The target was a MOSC domain-containing protein from Frankia.

Target sequence: MDRGGRLVGIYTTPDRGAAMRARSRVRVIEGLGLAGDRYAAGTGTYSARGGSGRAVTLIAREAVRAVVEDARVEFAEHETRRNLVTEGIDLPDLIGRAFRVGDVVLYGARLCPPCGYLERLLDRPGVWRALVERGGLRADVVRGGTLELGAAVVALPTA

Starting minibinder sequence: MSERLLKALEEMIEQLNLYFELKPISIEYKKENGEERFEVLFKDPDGDEYEATLREKNGEIWLSMVEL

The predicted pose of the binder on its target:
């Protein structure tokens, strides 16, 4: 019995400036990212360099809801510009760990910077911790495969 | 230049470096229509670039960031 979360959203875009497109399923390419996504397209200096955390981005649906509640604005999940939306798993706990999304294996490399189109008020206690915890996770692809909505998201044992 | 905005800039640089290893590669100060802001370009260890805007509005400090 898998203990963990679920994949509840998949988004890709072919270009950094183009809108994110919702997908019900996507092929994931080992070492590269999601087929049809800007990270896997291999264009420009960034893609050619390699490096940890450049293949796939994730964000928790819970984190998006928290931002909407705190800012009291509408903010859709595709506006986060993250590839995968999860529910029921704490993404910061996956840093330094391999985890499954369905049959795909990812490695949690580091937290995402707090990017987005919304301005954020900084004059509040604890604001930086909240921004850090809610920004999402950057990951590498250890084993590819096909992702579909509803896939289980499960942390794997550390070595 | 607003002392609060300058302190916010220093804190942003510190926090983004601490949590994300971002380093500032340019900092521009602007004042338009009485509103002050900093536009800061950051780079991470993998060469990804981010633009951060810190602005003061009605005595409050606001942040926006965009991945370039």
């Amino acid at each position: 019995m898998d203990r963990g979360g679920r994949l509840v959203g998949i988004y890709t875009t072919p270009d950094r400036g183009a809108a994110m497109r919702a997908r019900s399923r996507v092929r994931v390419i080992e070492g590269l990212g999601l087929a049809g996504d800007r990270y896997a397209a291999g264009t420009g200096t960034y893609s050619a360099r390699g490096g940890s955390g450049r293949a796939v981005t994730l964000i928790a649906r819970e984190a998006v809801r928290a931002v909407v509640e705190d800012a009291r604005v509408e903010f859709a999940e595709h506006e986060t510009r993250r590839n995968l939306v999860t529910e029921g798993i704490d993404l910061p706990d996956l840093i330094g760990r391999a985890f499954r999304v369905g049959d795909v294996v990812l490695y949690g490399a580091r937290l995402c910077p707090p990017c987005g189109y919304l301005e954020r008020l900084l004059d509040r206690p604890g604001v930086w911790r909240a921004l850090v915890e809610r920004g999402g996770l950057r990951a590498d692809v250890v084993r590819g495969g096909t992702l579909e909505l509803g896939a289980a998201v499960v942390a794997l044992p550390t070595a | 230049m607003s002392e609060r905005l300058l302190k916010a800039l220093e804190e942003m640089i510190e926090q983004l470096n601490l949590y994300f290893e971002l380093k500032p590669i340019s900092i521009e100060y602007k004042k338009e229509n009485g509103e002050e802001r900093f536009e800061v370009l950051f780079k991470d260890p993998d060469g990804d670039e981010y633009e951060a805007t810190l602005r003061e509005k009605n005595g409050e400090i606001w942040l926006s960031m965009v991945e370039l």

All structures and binding outcomes described here were predicted, not measured.

## Step 1: Met12 and Leu63

For this binder, swapping Met12 to Ile and Leu63 to Tyr was predicted to be binding-neutral. In helix 1, Ile12 kept the contact with target Trp128 and added Arg129. In strand 4, Tyr63 also stayed against Trp128, but exchanged contacts with target Arg120 and Leu122 for hydrogen bonds to Glu119 and Arg129. The binder shifted on the target, and gains and losses may have cancelled. The starting design remained the current lead, the design on which each new swap was made.

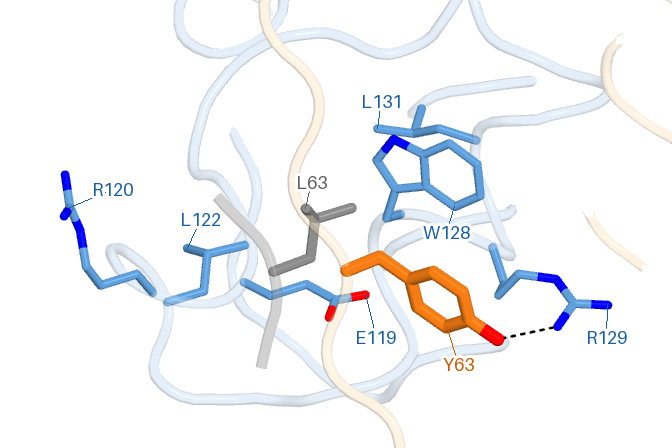
Leu63 to Tyr, with the old side chain gray, the new one orange, and target residues including Glu119, Trp128 and Arg129 blue. These views use one predicted model apiece and draw its polar contacts as dashes; the text goes by what most predictions agree on, which may be fewer bonds.

## Step 2: Asp46

The model suggested that Asp46 to Ser left affinity where it was, and the swap was not kept. This loop residue lost its salt bridge to target Arg110 but still lay against Arg54 and hydrogen-bonded to it through the backbone. The negative charge at position 46 therefore appeared dispensable.

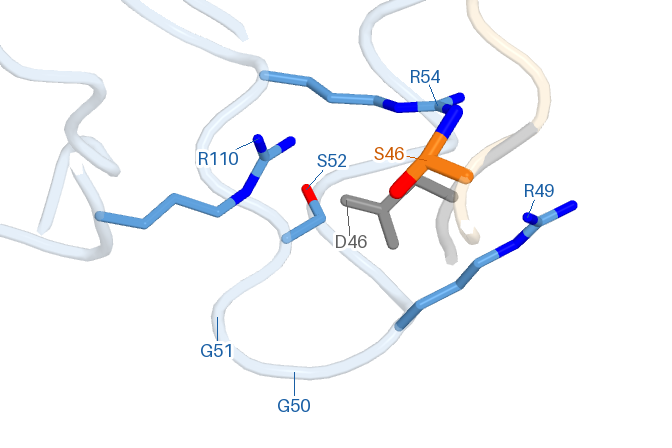
Asp46 to Ser, with target Ser52, Arg54 and Arg110.

## Step 3: Asp46 and Trp62

The predicted change in binding for Asp46 to Glu with Trp62 to Asp was a decrease, so both were discarded. The complex could not be modelled reliably. Trp62, in strand 4, had rested against target Glu119, Arg120 and Leu121. A small acid would cover less of that surface and might repel Glu119, although the longer side chain at position 46 could also have contributed.

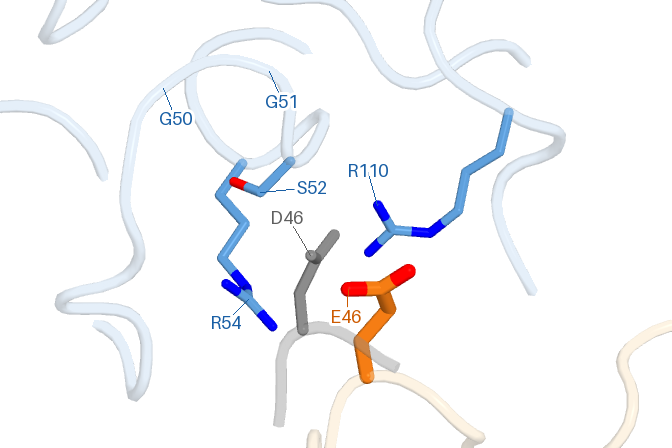
Asp46 to Glu, with target Ser52, Arg54 and Arg110.

## Step 4: Phe20

With Phe20 to His in place, the binder was predicted to underperform the current lead, which was retained. Phe20, in helix 1, had occupied a nonpolar patch formed by target Leu111, Cys112, Pro113, Pro114 and Val132. The smaller, more polar histidine may have suited this patch less well in the starting arrangement, but no dependable structure emerged to confirm that.

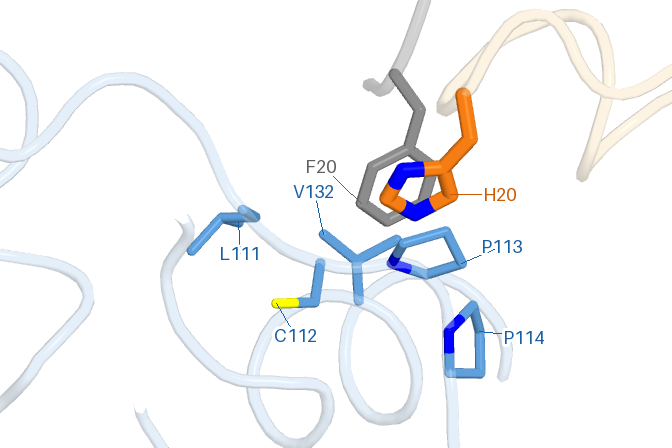
Phe20 to His, with target Leu111, Pro113, Pro114 and Val132.

## Step 5: Leu54

The Leu54 to Phe variant was expected to be less able to bind the target and was dropped. Leu54, in strand 3, had only grazed target Leu122, and the variant's placement was uncertain, so contacts did not explain the loss. The larger ring may have disturbed the binder's own packing.

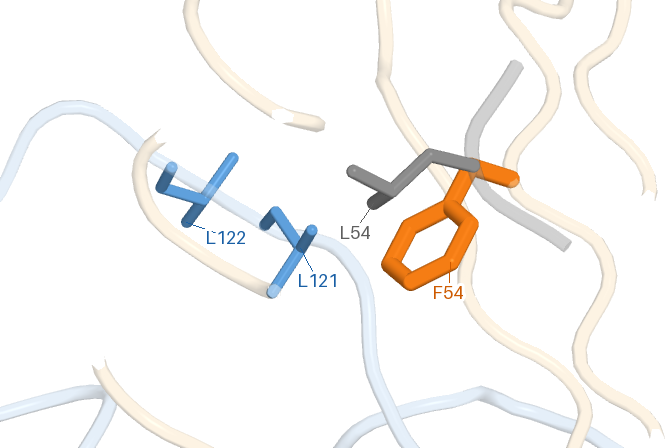
Leu54 to Phe, with target Leu121 and Leu122.

## Step 6: Leu22, Met65 and Glu67

Together, Leu22 to Tyr, Met65 to Gln and Glu67 to Ile were predicted to hinder binding, and none was kept. The loop residue Leu22 had touched target Pro113. In strand 4, Met65 had lain against target Pro114 and Cys115 with its backbone bonded to that of Gly116, while Glu67 had hydrogen-bonded to target Tyr39. Glutamine is more polar than methionine, and an isoleucine side chain cannot hydrogen-bond. No reliable complex was obtained, and the loss could not be assigned to one swap.

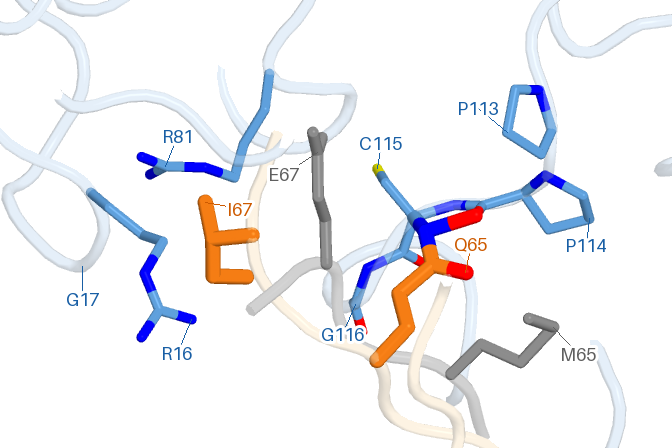
Met65 to Gln and Glu67 to Ile, with target Arg16, Pro114, Cys115 and Gly116.

## Step 7: Phe20, Leu63 and Ser64

The model suggested that Phe20 to His, Leu63 to Glu and Ser64 to Gly left affinity far higher than before, and this variant became the current lead. The binder settled into a new position. His20 stayed against target Leu111, Pro113 and Pro114 and hydrogen-bonded to the backbone of Val132. Glu63 kept the contact with target Trp128 but gave up Leu122 and the backbone pairing with Arg120. Gly64 lost the serine's contact with target Glu119 and only brushed Leu118, Leu121, Leu122 and Trp128. Elsewhere, binder Tyr19 gained a hydrogen bond to target Glu133, and binder Trp62 reached target Asp123.

Because His20 alone had been unfavorable in step 4, the gain seemed to require one or both strand 4 swaps, perhaps because they allowed the repositioning.

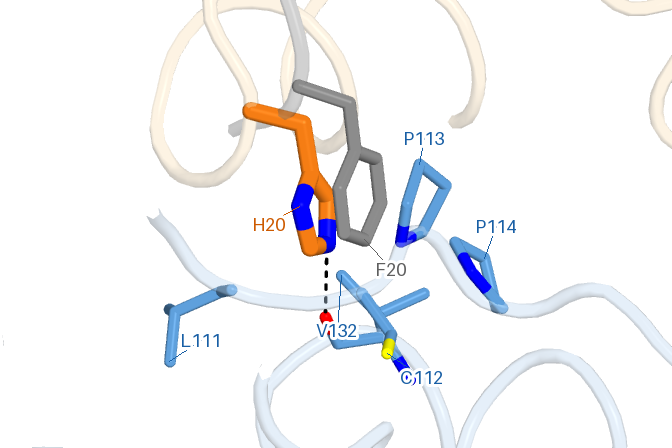
Phe20 to His, with target Leu111 through Pro114 and Val132.

## Step 8: Leu16, Glu63 and Gly64

For Leu16 to Val, Glu63 to Thr and Gly64 to Phe, the computed change in binding was a large decrease, and the current lead stood. In helix 1, the shorter Val16 still met target Trp128 but no longer reached Pro114. Thr63 also stayed on Trp128, and Phe64 leaned on target Leu122. Shorter reach at 16, lost charge at 63 and added bulk at 64 were all plausible causes.

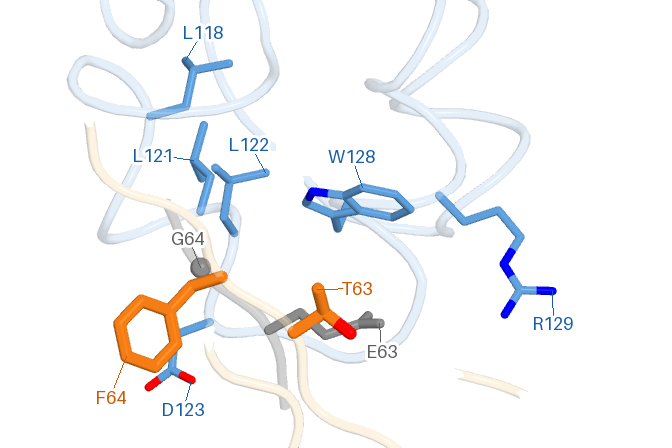
Glu63 to Thr and Gly64 to Phe, with target Leu122, Trp128 and Arg129.

## Step 9: Asp46 and Tyr50

Carrying Asp46 to Glu and Tyr50 to Arg, the binder fell far below the current lead in predicted binding and was set aside. Glu46 kept the charge but not the salt bridge to target Arg110. In strand 3, Tyr50 had covered target Pro113 and Cys115, whereas Arg50 lay against the target's Tyr46 and close to its Arg138. Trading a nonpolar contact for neighboring positive charges probably contributed.

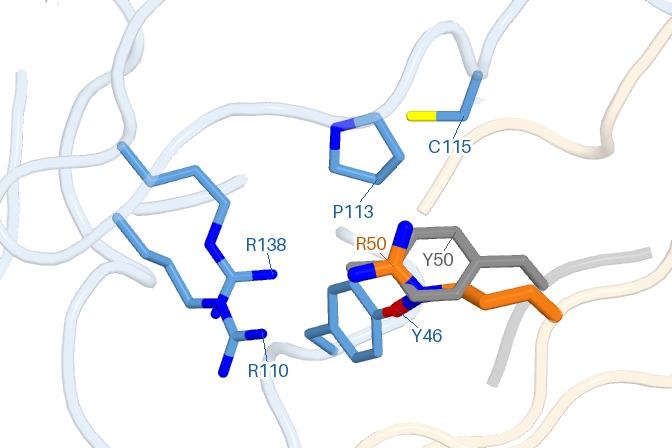
Tyr50 to Arg, with target Tyr46, Pro113, Cys115 and Arg138.

## Step 10: Leu16, Tyr50 and Glu63

The variant with Leu16 to Tyr, Tyr50 to Phe and Glu63 to Gln was expected to be much less able to bind and was not adopted. Tyr16 added a contact with target Val132, and Gln63 remained on target Trp128. Phe50 kept target Pro113 but lost Cys115, while binder His20 lost target Pro114, possibly through crowding by Tyr16. These modest changes did not fully explain so large a drop.

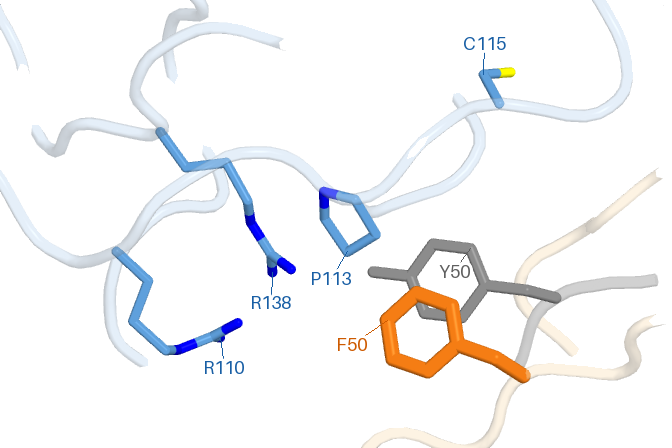
Tyr50 to Phe, with target Pro113, Cys115 and Arg138.

## Step 11: Glu10, Tyr19 and His20

The combination of Glu10 to Lys, Tyr19 to Phe and His20 to Asn was modelled as binding-neutral, leaving the current lead unchanged. Position 10, in helix 1, made no lasting contact with either charge. Phe19 stayed against target Val132 and Glu133 without the tyrosine's hydrogen bond. Asn20 touched target Pro113 and hydrogen-bonded to the backbone of Cys112, suggesting that another polar side chain could stand in for histidine.

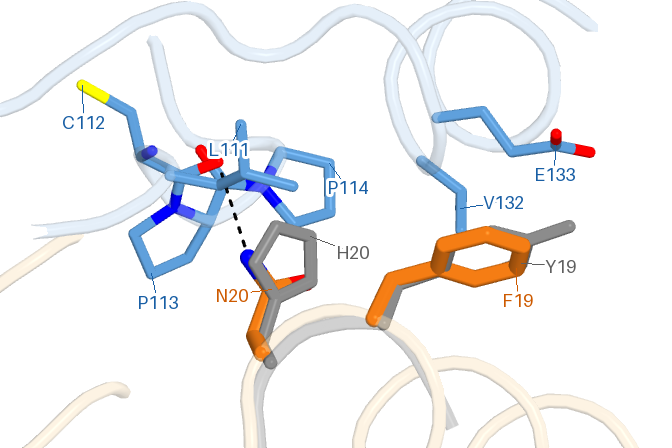
His20 to Asn and Tyr19 to Phe, with target Cys112, Pro113, Val132 and Glu133.

## Step 12: Tyr50 and Met65

According to the model, Tyr50 to His with Met65 to Phe left affinity far lower than before, and the pair was rejected. The original side chains had together covered target Pro113, Pro114 and Cys115. A more polar ring at 50 and a rigid one at 65 may have fitted that loop poorly, but the binder could not be placed with confidence.

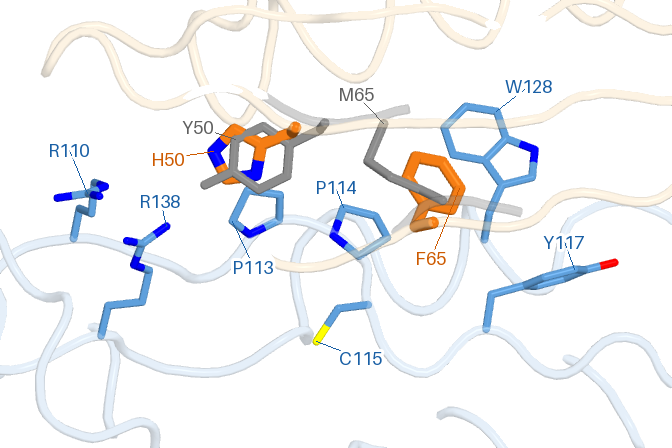
Met65 to Phe and Tyr50 to His, with target Pro113, Pro114, Cys115 and Trp128.

## Step 13: Tyr19

The predicted effect of Tyr19 to Ile was an increase in binding, and the swap entered the current lead. Ile19, in helix 1, still touched target Glu133 but lost the hydrogen bond to it and the contact with Val132. Those losses did not explain the gain. Together with Phe19 in step 11, the result suggested that the hydroxyl was unnecessary and that a nonpolar side chain sufficed.

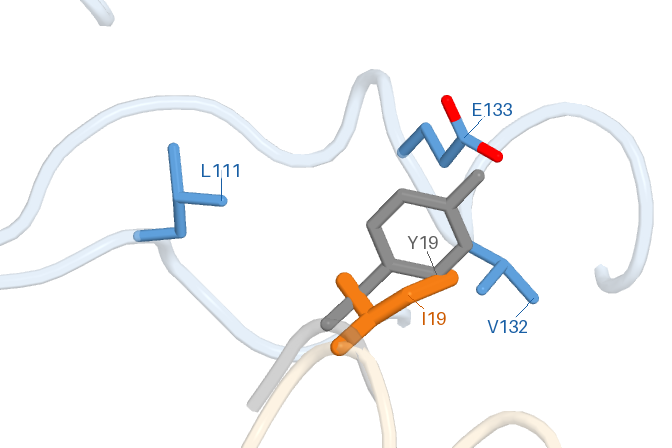
Tyr19 to Ile, with target Leu111, Val132 and Glu133.

## Step 14: Leu16 and Met65

Swapping Leu16 to Ile and Met65 to Glu was predicted to hinder binding severely, and neither was carried forward. In the current lead, both positions rested on target Pro114 and Trp128. Burying a carboxylate against those rings would probably be costly, and the branching of isoleucine might also fit poorly. No trustworthy structure was available to separate these effects.

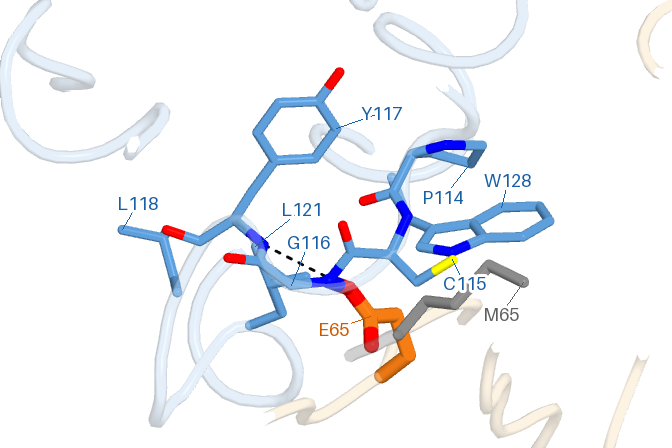
Met65 to Glu, with target Pro114, Cys115, Gly116 and Trp128.

## Step 15: Glu21

With Glu21 to Gln in place, the binder matched the current lead in predicted binding and did not replace it. Glu21, in the loop after helix 1, had only skimmed target Arg110, and Gln21 made no persistent contact. A charge this peripheral seemed to contribute little.

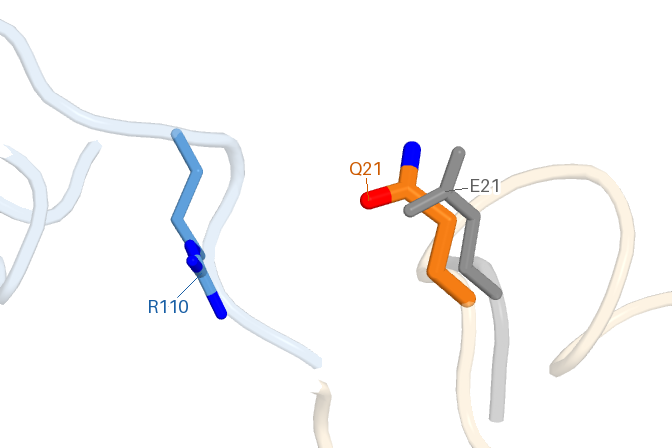
Glu21 to Gln, with target Arg110.

## Step 16: Arg55 and Glu67

Arg55 to Thr with Glu67 to Lys was expected to leave the binder less able to bind, so the current lead was kept. In strand 3, Thr55 lost the salt bridge to target Asp123. Lys67 preserved a backbone hydrogen bond to target Arg16 and touched the target's Tyr46, but lost the salt bridge to Arg38 and the hydrogen bond to Tyr39. Each swap removed a complementary charge pair, so either could have mattered.

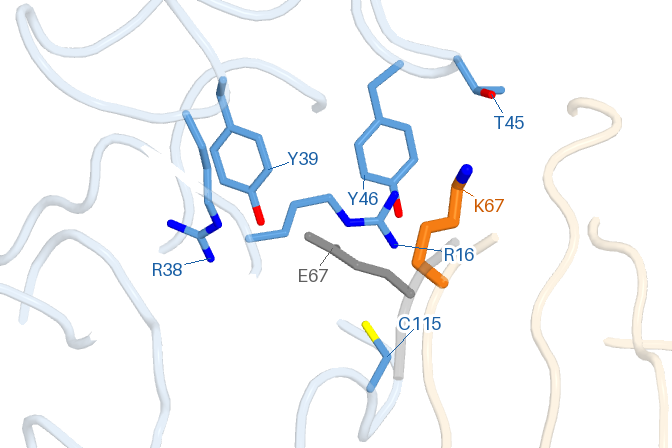
Glu67 to Lys, with target Arg16, Arg38, Tyr39 and Tyr46.

## Step 17: Met65

On its own, Met65 to Trp was computed to hinder binding greatly and was discarded. Met65 had fitted among target Pro114, Cys115 and Trp128, with its backbone paired to Gly116. The variant gave no well-defined complex. Consistent with the Gln, Phe and Glu variants, the site appeared to need a slender, flexible, nonpolar side chain.

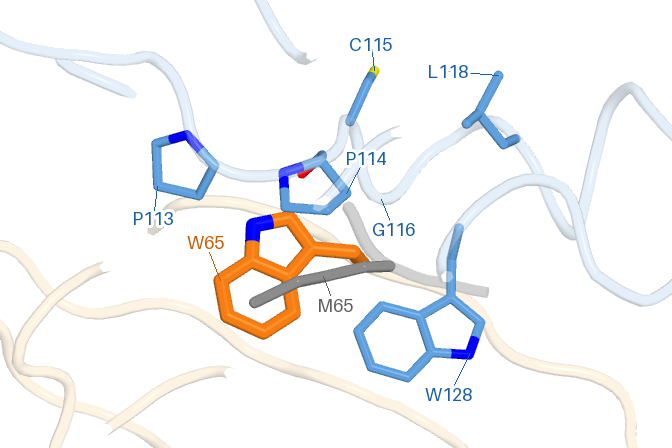
Met65 to Trp, with target Pro114, Cys115, Gly116 and Trp128.

## Step 18: Glu63

The model indicated that Glu63 to Gln left affinity lower than before, and glutamate was retained. In the current lead, Glu63 lay against target Trp128 and by now also formed a salt bridge with Arg129. Gln63 kept only the Trp128 contact, and binder His20 lost target Pro114. Because the two side chains are nearly the same size, the missing charge was the likely cause. It may also have contributed in steps 8 and 10.

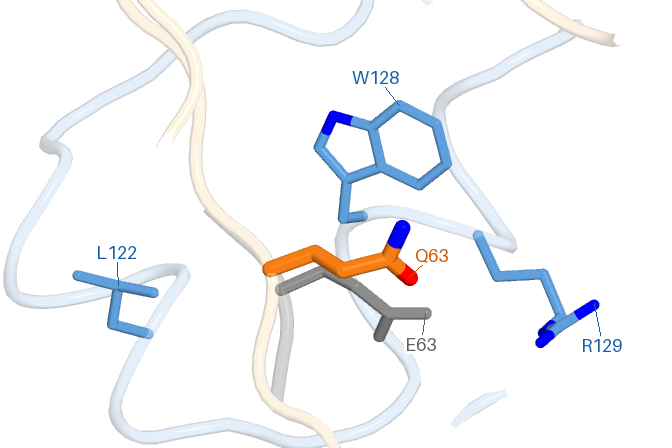
Glu63 to Gln, with target Leu122, Trp128 and Arg129.

## Step 19: Asp46 and Val66

The computed change in binding for Asp46 to Tyr with Val66 to Ser was an increase, and this variant became the current lead. Binder Tyr46 kept the backbone hydrogen bond to target Arg54 and added contacts with Ser52 and Arg110, plausibly through its broad ring. In strand 4, Ser66 touched target Leu118 as valine had. Binder Glu51 also reached Leu118, and target Arg138 changed its salt-bridge partner from binder Asp44 to Glu67. Neither swap was tested alone, so neither could be given sole credit.

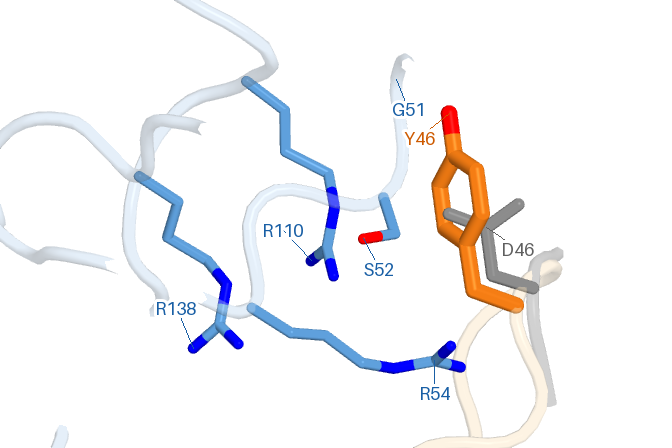
Asp46 to Tyr, with target Ser52, Arg54, Arg110 and Arg138.

## Final design and target preferences

The best design overall came from step 19 and was predicted to bind far better than the start, with a confidently modelled interface. It carried Tyr19 to Ile, Phe20 to His, Asp46 to Tyr, Leu63 to Glu, Ser64 to Gly and Val66 to Ser.

Final sequence: MSERLLKALEEMIEQLNLIHELKPISIEYKKENGEERFEVLFKDPYGDEYEATLREKNGEIWEGMSEL

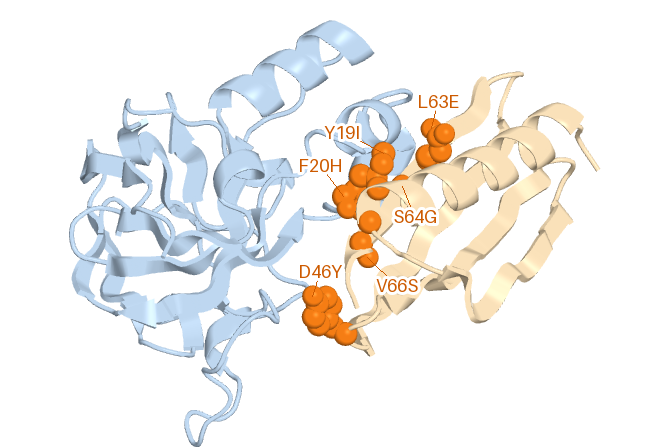
The whole final complex, with the target pale blue, the binder pale orange, and side chains that differ from the start as orange spheres.

The predictions favored close, largely nonpolar coverage of target Pro113, Pro114, Cys115 and Trp128, supplied by binder Leu16, Tyr50 and Met65. Every variant that altered one of these fared worse, although only Met65 was changed in isolation. Nearby, isoleucine was preferred to tyrosine at 19. A polar residue at 20 that bonded to the target backbone was suitable alongside Glu63 and Gly64, whereas histidine alone was not.

Around this center, the predictions favored complementary charges: binder Glu63 opposite target Arg129 and, less certainly, binder Glu67 opposite Arg38 and Arg138 and binder Arg55 opposite Asp123. Position 46 needed no charge, and tyrosine there was favored together with Ser66. Positions 10 and 21 appeared tolerant.

The changes to avoid, by these predictions, were a bulky ring at 54 or 65 and removal of the charge from Glu63. Combined swaps also argued against polar residues at 65, positive charge at 50 or 67, glutamate at 46, aspartate at 62 and a large side chain at 64.